Q: The target is a LytTr DNA-binding domain-containing protein from Spirosomataceae, possibly just one domain of it, and the binder is a nanobody.

Target sequence: MKKCINADPHDIVMLKAEANYTVYYFKNGEKYISGFTLKIHEEKEELKSFIRVNRSHLLNPEHIKKLKTKDKVTRILMSNGVETHVSRRRNPFKAAL

Starting nanobody: QVQLQESGGGLVQAGGSLRLSCTASGRTFSTYSMGWFRQAPGKDREFVAAISRSGSITDNAGSVKGRFTISRDNAKNTVYLQMNSLKPEDTAVYYCAALRSDISGLRELYQYWGQGTQVTVSS

Modelled complex:
């Protein structure tokens, strides 16, 4: 069992795979650094509402500031200023069935 | 640099409580995330709990979740570990550690360590 983090999921903006770590980005600007993969964190019950948009980004939809699709590329701006894109293989906004 | 000194260890009966303190020397305590680790005889030093610089984010090892609470008082340059419902398997030397970065439970990231305080839980 991985270590327990004591935080309200509403305060988590996103998780990002960075080098050999997964980093939680909090709305107050603080971060939590984990040695477990993004996939392991993605499967946690408290993060089930989060959306995996590419191999390195797991986003809290409550913190999406802007979402724009141009030329079949969907780009996302998060409330903390991070920009990322939806990969063709992981487009959760098209997948439902 | 920062120097850390633990205190508050001792002998306690199973089911009891103990509060550890770790006092830091230096001006920049608030720039450190803090952690508690422990080492039982013949075992590796293992993560117990961590707290972010502001105190708003904490993490606990699964084995102590619900029993141990980490807190900090930046005005006193002190981090605490409240240990409740103690068990014999909590017996170890407890170390305070400081990390000049974001909160983590990864031992290898911590830069500064105290000398340790012994906690012994009798059955």
């Amino acid at each position: 069992m991985k270590k327990c983090i004591n935080a309200d999921p509403h305060d988590i903006v996103m998780l990002k795979a960075e080098a050999n770590y997964t980093v939680y980005y909090f709305k107050n600007g603080e971060k939590y650094i984990s040695g477990f993969t993004l996939k392991i964190h993605e499967e946690k019950e408290e993060l089930k509402s989060f959306i995996r948009v590419n191999r390195s980004h797991l986003l809290n939809p409550e913190h999406i500031k802007k979402l724009k699709t141009k030329d079949k590329v969907t780009r996302i701006l998060m409330s903390n200023g991070v920009e990322t894109h939806v990969s063709r293989r992981r487009n959760p906004f098209k997948a439902a069935l | 640099q920062v120097q850390l000194q633990e205190s508050g260890g001792g002998l306690v009966q199973a089911g009891g409580s103990l509060r550890l303190s770790c006092t830091a020397s230096g001006r920049t305590f608030s720039t450190y995330s803090m952690g508690w680790f422990r080492q039982a005889p013949g075992k590796d030093r293992e993560f117990v709990a961590a707290i972010s610089r502001s105190g708003s984010i904490t993490d606990n090892a699964g084995s102590v979740k619900g029993r141990f609470t980490i807190s900090r008082d930046n005005a006193k340059n002190t981090v605490y570990l409240q240990m409740n419902s103690l068990k014999p398997e909590d017996t170890a030397v407890y170390y305070c550690a400081a990390l000049r970065s974001d909160i983590s439970g990864l031992r290898e990231l911590y830069q500064y360590w105290g000398q340790g305080t012994q906690v012994t839980v009798s059955s």

How does the starting design sit?

A: The structures here are computed rather than measured, so every effect on binding is a prediction. Numbering is sequential along each chain, with no antibody scheme.

In CDR2, Ser52, Ser54 and Ser56 hydrogen-bond to the target's Glu30. Ile57 rests against target Ile5, Phe26 and Glu30, while Thr58 bonds to target Asn6 and Asp59 to target Tyr32. In CDR3, Ile103 pairs backbone to backbone with Lys31 and Ile33 on a target strand, and Leu106 lies against the target's Tyr21 and Gly35. Framework residues Phe47, Asn60 and Lys65 meet the target near its N-terminus.

Each round tests a substitution on the best design so far, the parent.

Q: What's the binding outcome of Ser104 to Ile, in CDR3?

A: A large predicted reduction. The serine touches the target's Ile33 and hydrogen-bonds to its backbone. Isoleucine has no hydroxyl for that bond and adds branched bulk, which may not fit so near the strand. The variant has no reliable modelled placement, and the parent stays.

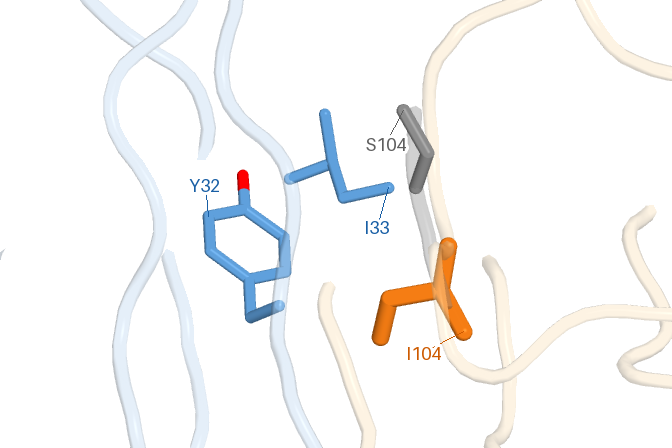
Ser104 to Ile, overlaid on the parent's pose near target Tyr32 and Ile33, with the old side chain gray, the new one orange and target residues blue. Dashes in these pictures mark polar contacts in a single prediction; the text follows the consensus of the predictions, so the two can differ.

Q: Should Ile57 to Gly, in CDR2, go into affinity maturation?

A: No; it is predicted to undermine binding severely. The isoleucine nestles against the target's Ile5, Phe26 and Glu30. Glycine probably leaves that largely hydrophobic patch uncovered and loosens the loop, though the docking is too uncertain to show it.

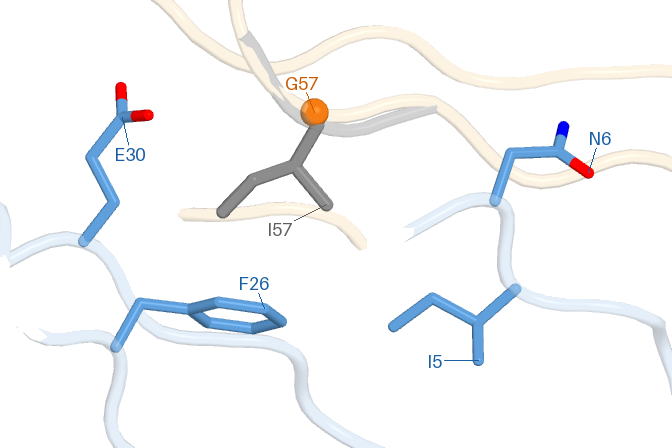
Ile57 to Gly, superimposed on the parent's pose by target Ile5, Asn6, Phe26 and Glu30.

Q: How does Ile103 to Val, in CDR3, affect the thermodynamic favourability of binding?

A: It is predicted to go up, and this variant becomes the parent. Both residues make backbone hydrogen bonds with the target's Lys31 and Ile33 and lean on its Tyr32, so the contacts don't explain the gain. Valine keeps the beta-branching that suits strand pairing and, being one carbon smaller, may fit more easily.

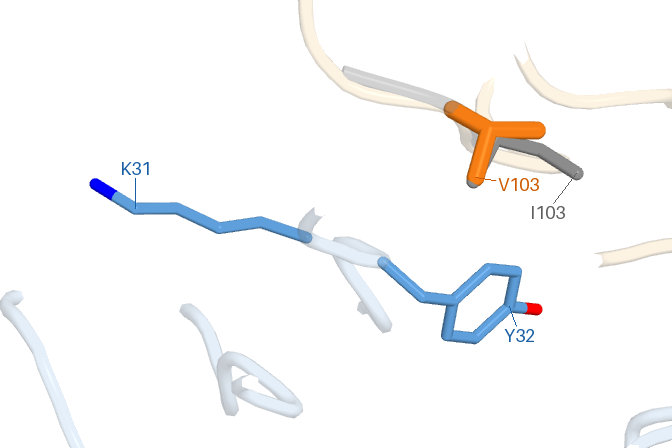
Ile103 to Val, beside target Lys31 and Tyr32.

Q: If Leu106 to Phe were adopted in CDR3, would it be worth keeping?

A: No, predicted binding declines sharply. Leucine sits against the target's Tyr21 and Gly35. An aromatic ring can pair well with a tyrosine, but here no dependable binding arrangement emerges. Perhaps the larger, flatter side chain cannot settle where leucine does.

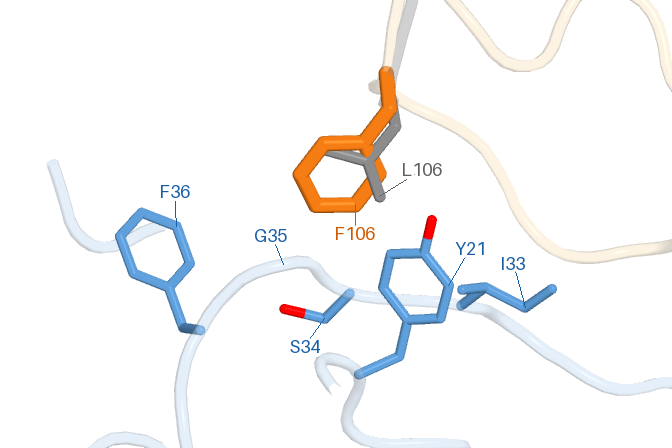
Leu106 to Phe, overlaid on the parent's pose with target Tyr21 and Ile33 through Phe36.

Q: What's the binding outcome of Gly105 to Pro, also in CDR3?

A: A predicted improvement, so proline joins Val103 in the new parent. In the design it replaces, the glycine only grazes the target's Tyr32 and Ile33, whereas the proline ring rests against Tyr32. Proline often stacks well on aromatic rings, and it also restricts the backbone, which may hold the loop in its binding shape.

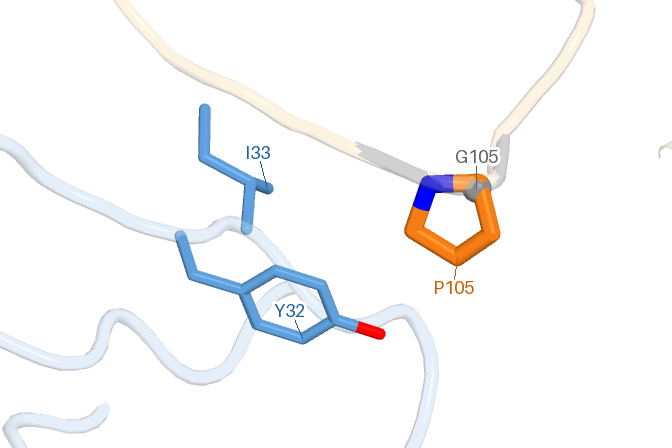
Gly105 to Pro, next to target Tyr32 and Ile33.

Q: Should Ser54 to Asp, in CDR2, be carried forward?

A: No; it is expected to weaken binding. Serine bonds to the target's Glu30 through both backbone and side chain. Aspartate bonds to target Asn28 instead and puts a negative charge close to Glu30. The binder's Arg53 gains contact with that glutamate, but Ser52 and Ser56 lose their bonds to it. Repulsion probably disturbs the whole cluster.

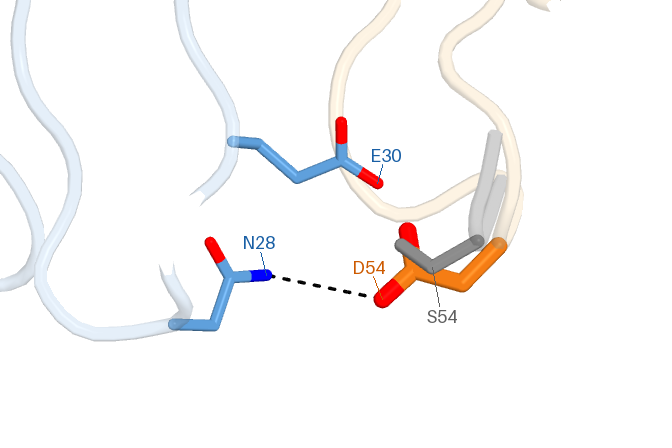
Ser54 to Asp, with target Asn28 and Glu30.

Q: How does Val103 to Trp affect the favourability of binding?

A: It falls steeply in the prediction. Tryptophan keeps the backbone pairing and the contact with target Tyr32, reaches target Ile5 and Phe26, and adds a bond to the backbone of target Lys31. However, the binder's Ser56 loses its bonds to target Asn28 and Glu30. The bulky ring may be displacing CDR2, so a residue with more contacts can still make a poorer interface.

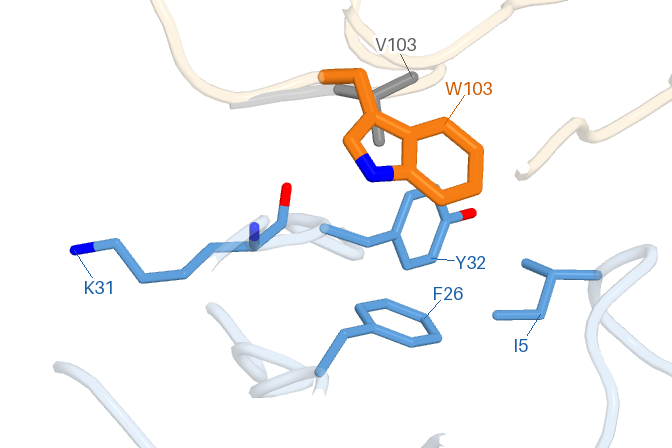
Val103 to Trp, among target Ile5, Phe26, Lys31 and Tyr32.

Q: If Ser104 to Ala were adopted, would it be worth keeping?

A: No, modelled binding declines. Alanine still touches the target's Ile33 but cannot hydrogen-bond to its backbone. Since it adds no bulk, this suggests the hydroxyl itself is useful, and that isoleucine's heavier penalty includes a cost for size.

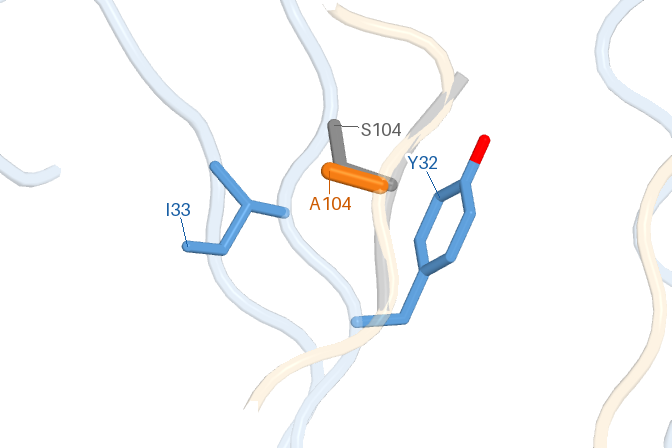
Ser104 to Ala, near target Tyr32 and Ile33.

Q: What's the binding outcome of Ser56 to Asn, in CDR2?

A: No meaningful predicted shift, so the parent keeps serine. Its hydrogen bonds to the target's Asn28 and Glu30 give way to glancing contacts with target Asn6, Ala7 and Asn28. These bonds appear dispensable, which suggests that their loss alone does not account for the setback with Trp103.

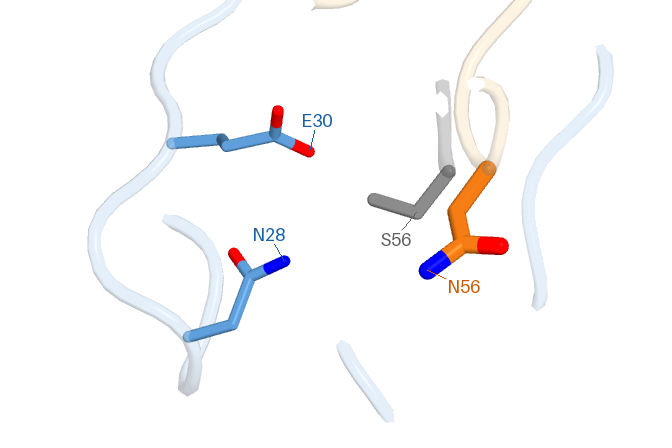
Ser56 to Asn, by target Asn28 and Glu30.

Q: Should Ile57 to Ser go into affinity maturation?

A: No; it is predicted to damage binding badly. In the current parent, isoleucine lies against the target's Phe26 and Glu30, and with serine the complex cannot be modelled with confidence. Serine is less flexible than glycine yet also fares very poorly, which points to missing hydrophobic bulk as the shared problem.

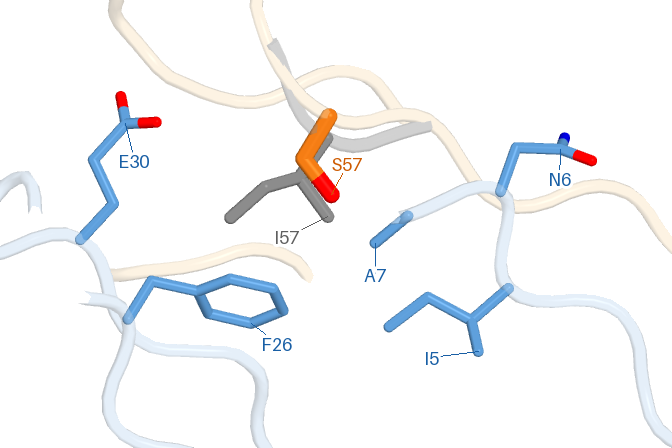
Ile57 to Ser, superimposed on the parent's pose with target Ile5, Asn6, Ala7, Phe26 and Glu30.

Q: How does Ser54 to Thr affect the favourability of binding?

A: It is essentially unaffected in the prediction, and serine stays. Threonine preserves both the backbone and side-chain bonds to the target's Glu30 and presses against it too. There seems to be room for a methyl group here while the neutral hydroxyl remains, but no clear reward.

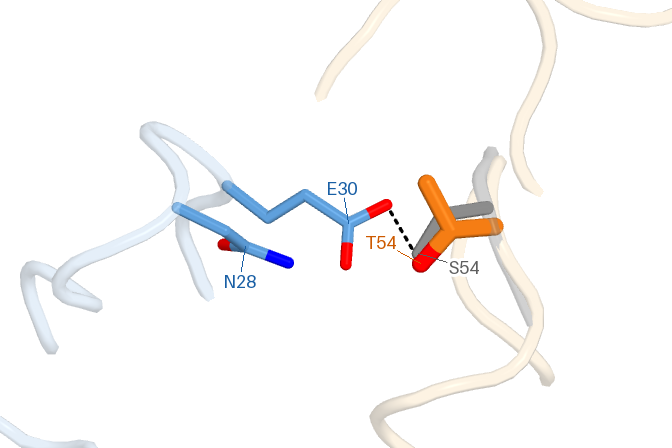
Ser54 to Thr, alongside target Asn28 and Glu30.

Q: If Ser52 to Pro were adopted in CDR2, would it be worth keeping?

A: No, expected binding declines a great deal. Serine's hydrogen bond to the target's Glu30 becomes a simple touch, and the neighbouring binder residue, Arg53, loses its backbone bond to Glu30. Proline cannot donate a hydrogen bond, and its ring probably reshapes the loop as well.

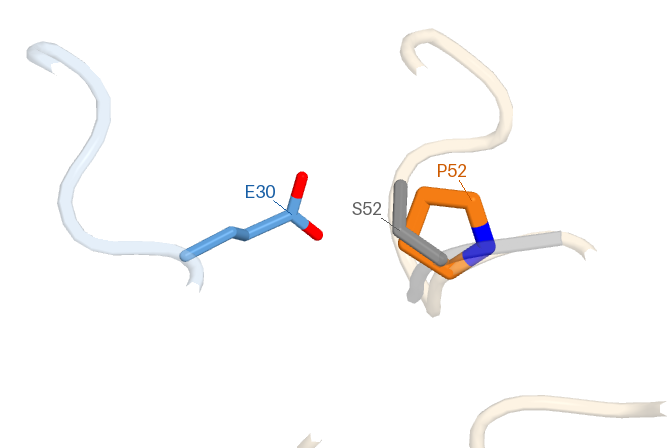
Ser52 to Pro, beside target Glu30.

Q: What's the binding outcome of Ser52 to Lys?

A: A large predicted reduction. Lysine could in principle replace the serine's hydrogen bond with a salt bridge to the target's Glu30, but the variant finds no trustworthy placement. The chain is probably too long for a gap that serine already spans.

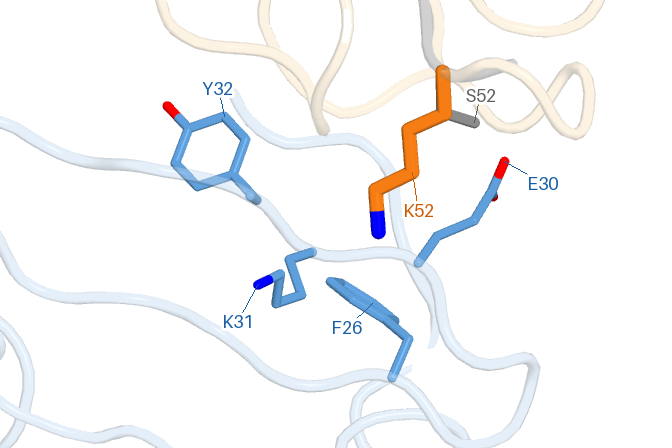
Ser52 to Lys, overlaid on the parent's pose near target Phe26, Glu30, Lys31 and Tyr32.

Q: Should Ser52 to Tyr be carried forward?

A: No; it is predicted to undermine binding heavily. Tyrosine has a hydroxyl, but at the far end of a rigid ring, where it is unlikely to reproduce serine's bond to the target's Glu30. How the variant binds is uncertain, so crowding is only an inference.

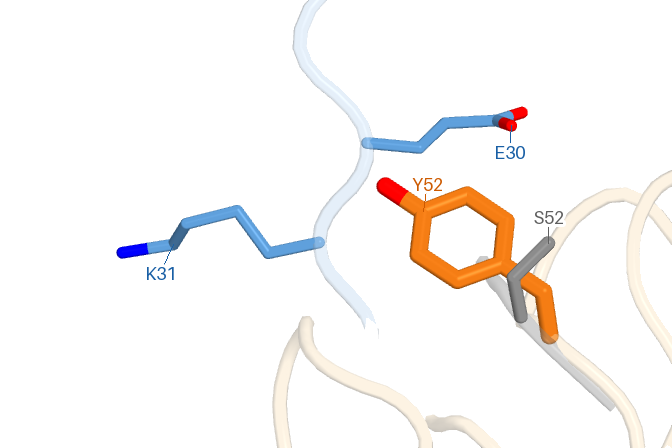
Ser52 to Tyr, with target Glu30 and Lys31.

Q: How does Ser52 to Thr affect the favourability of binding?

A: It is predicted to go down, though less than with proline, lysine or tyrosine. Threonine retains the hydrogen bond to the target's Glu30 and adds close contact with it, so no lost bond explains the drop. Even one methyl group may crowd this position, although position 54 tolerates the same substitution.

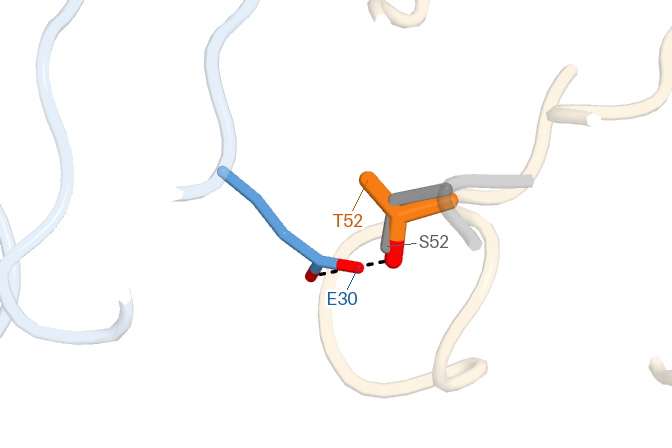
Ser52 to Thr, next to target Glu30.

Q: If Asp102 to Tyr were adopted in CDR3, would it be worth keeping?

A: No, computed binding declines. Both side chains lie against the target's Lys31 and Ile33, so the contacts leave the cause open. Aspartate's negative charge may complement the lysine even without a direct salt bridge, and tyrosine would give that up.

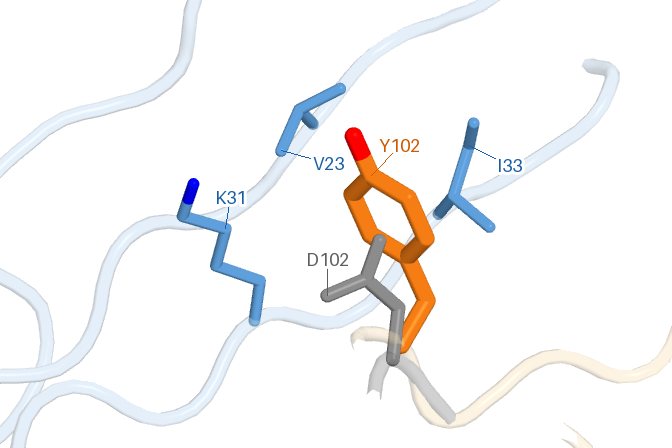
Asp102 to Tyr, near target Val23, Lys31 and Ile33.

Q: What's the binding outcome of Asp59 to Phe, in CDR2?

A: A steep predicted reduction. Phenylalanine keeps aspartate's contacts with the target's Ile5 and Tyr32 but loses the hydrogen bond to Tyr32. Elsewhere, the binder's Lys65 gains contact with target Cys4, while its Leu109 leaves target Ile33. The lost bond and a shift in how the nanobody sits may both contribute.

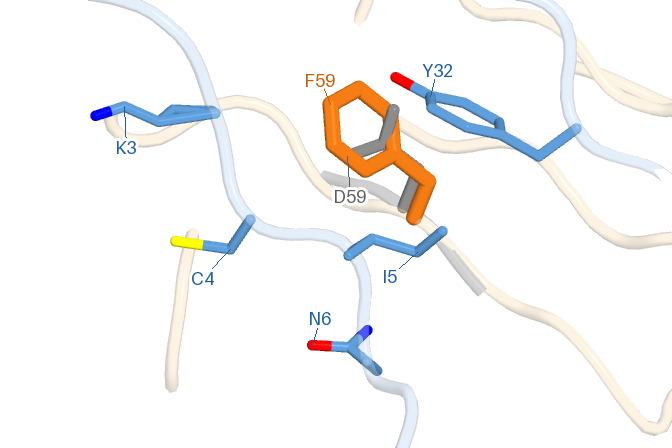
Asp59 to Phe, with target Lys3, Cys4, Ile5, Asn6 and Tyr32.

Q: Should Ser52 to Asp go into affinity maturation?

A: No; it is expected to weaken binding greatly. The hydroxyl that donates a hydrogen bond to the target's Glu30 becomes a carboxylate, which would probably repel it, as aspartate seems to do at position 54. No credible bound structure emerges to check this against.

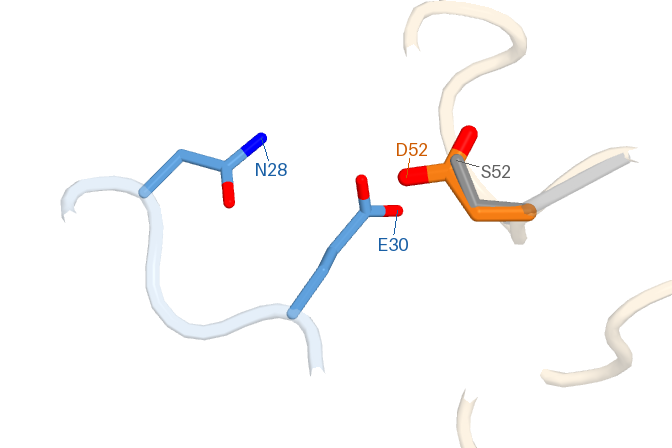
Ser52 to Asp, superimposed on the parent's pose by target Asn28 and Glu30.

Q: How does Ser104 to Leu affect the favourability of binding?

A: It drops sharply in the prediction, and the parent stays. Leucine cannot make serine's bond to the backbone of the target's Ile33, and its docking is unresolved. It branches farther from the backbone than isoleucine yet also fares very badly, so added bulk together with the missing hydroxyl seems the likely trouble.

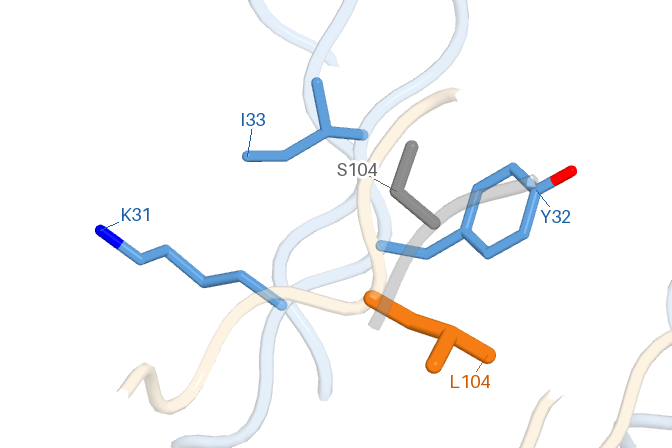
Ser104 to Leu, overlaid on the parent's pose with target Lys31, Tyr32 and Ile33.

Q: Which design is best overall?

A: The one carrying Ile103 to Val and Gly105 to Pro. Its predicted binding is far better than the starting design's, and its interface is modelled with confidence.

Final nanobody: QVQLQESGGGLVQAGGSLRLSCTASGRTFSTYSMGWFRQAPGKDREFVAAISRSGSITDNAGSVKGRFTISRDNAKNTVYLQMNSLKPEDTAVYYCAALRSDVSPLRELYQYWGQGTQVTVSS

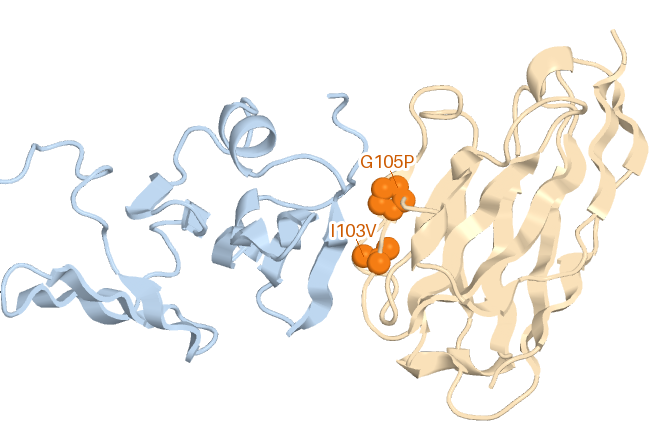
The final complex, with the target pale blue, the binder pale orange and side chains that differ from the start as orange spheres.

Q: What does this target want from a binder?

A: The predictions favor a close fit along the target strand from Glu30 to Ile33. In CDR2, that means small, neutral hydrogen-bond donors facing Glu30: serine at 52, and serine or threonine at 54, while 56 also accepts asparagine. They favor hydrophobic isoleucine at 57 against target Phe26, and aspartate at 59 bonding to target Tyr32. Thr58 retains its bonds to target Asn6, though no round tests it.

In CDR3, they favor aspartate at 102 near target Lys31, compact valine at 103 pairing with the strand, and serine at 104 bonding to its backbone. Proline at 105 suits target Tyr32, and leucine at 106 suits target Tyr21 and Gly35.

They disfavor negative charge beside Glu30, a small residue at 57, and extra bulk at 52 or 104. Every aromatic substitution tried, at 52, 59, 102, 103 and 106, lowers predicted binding, so the models favor modest side chains that preserve the existing fit.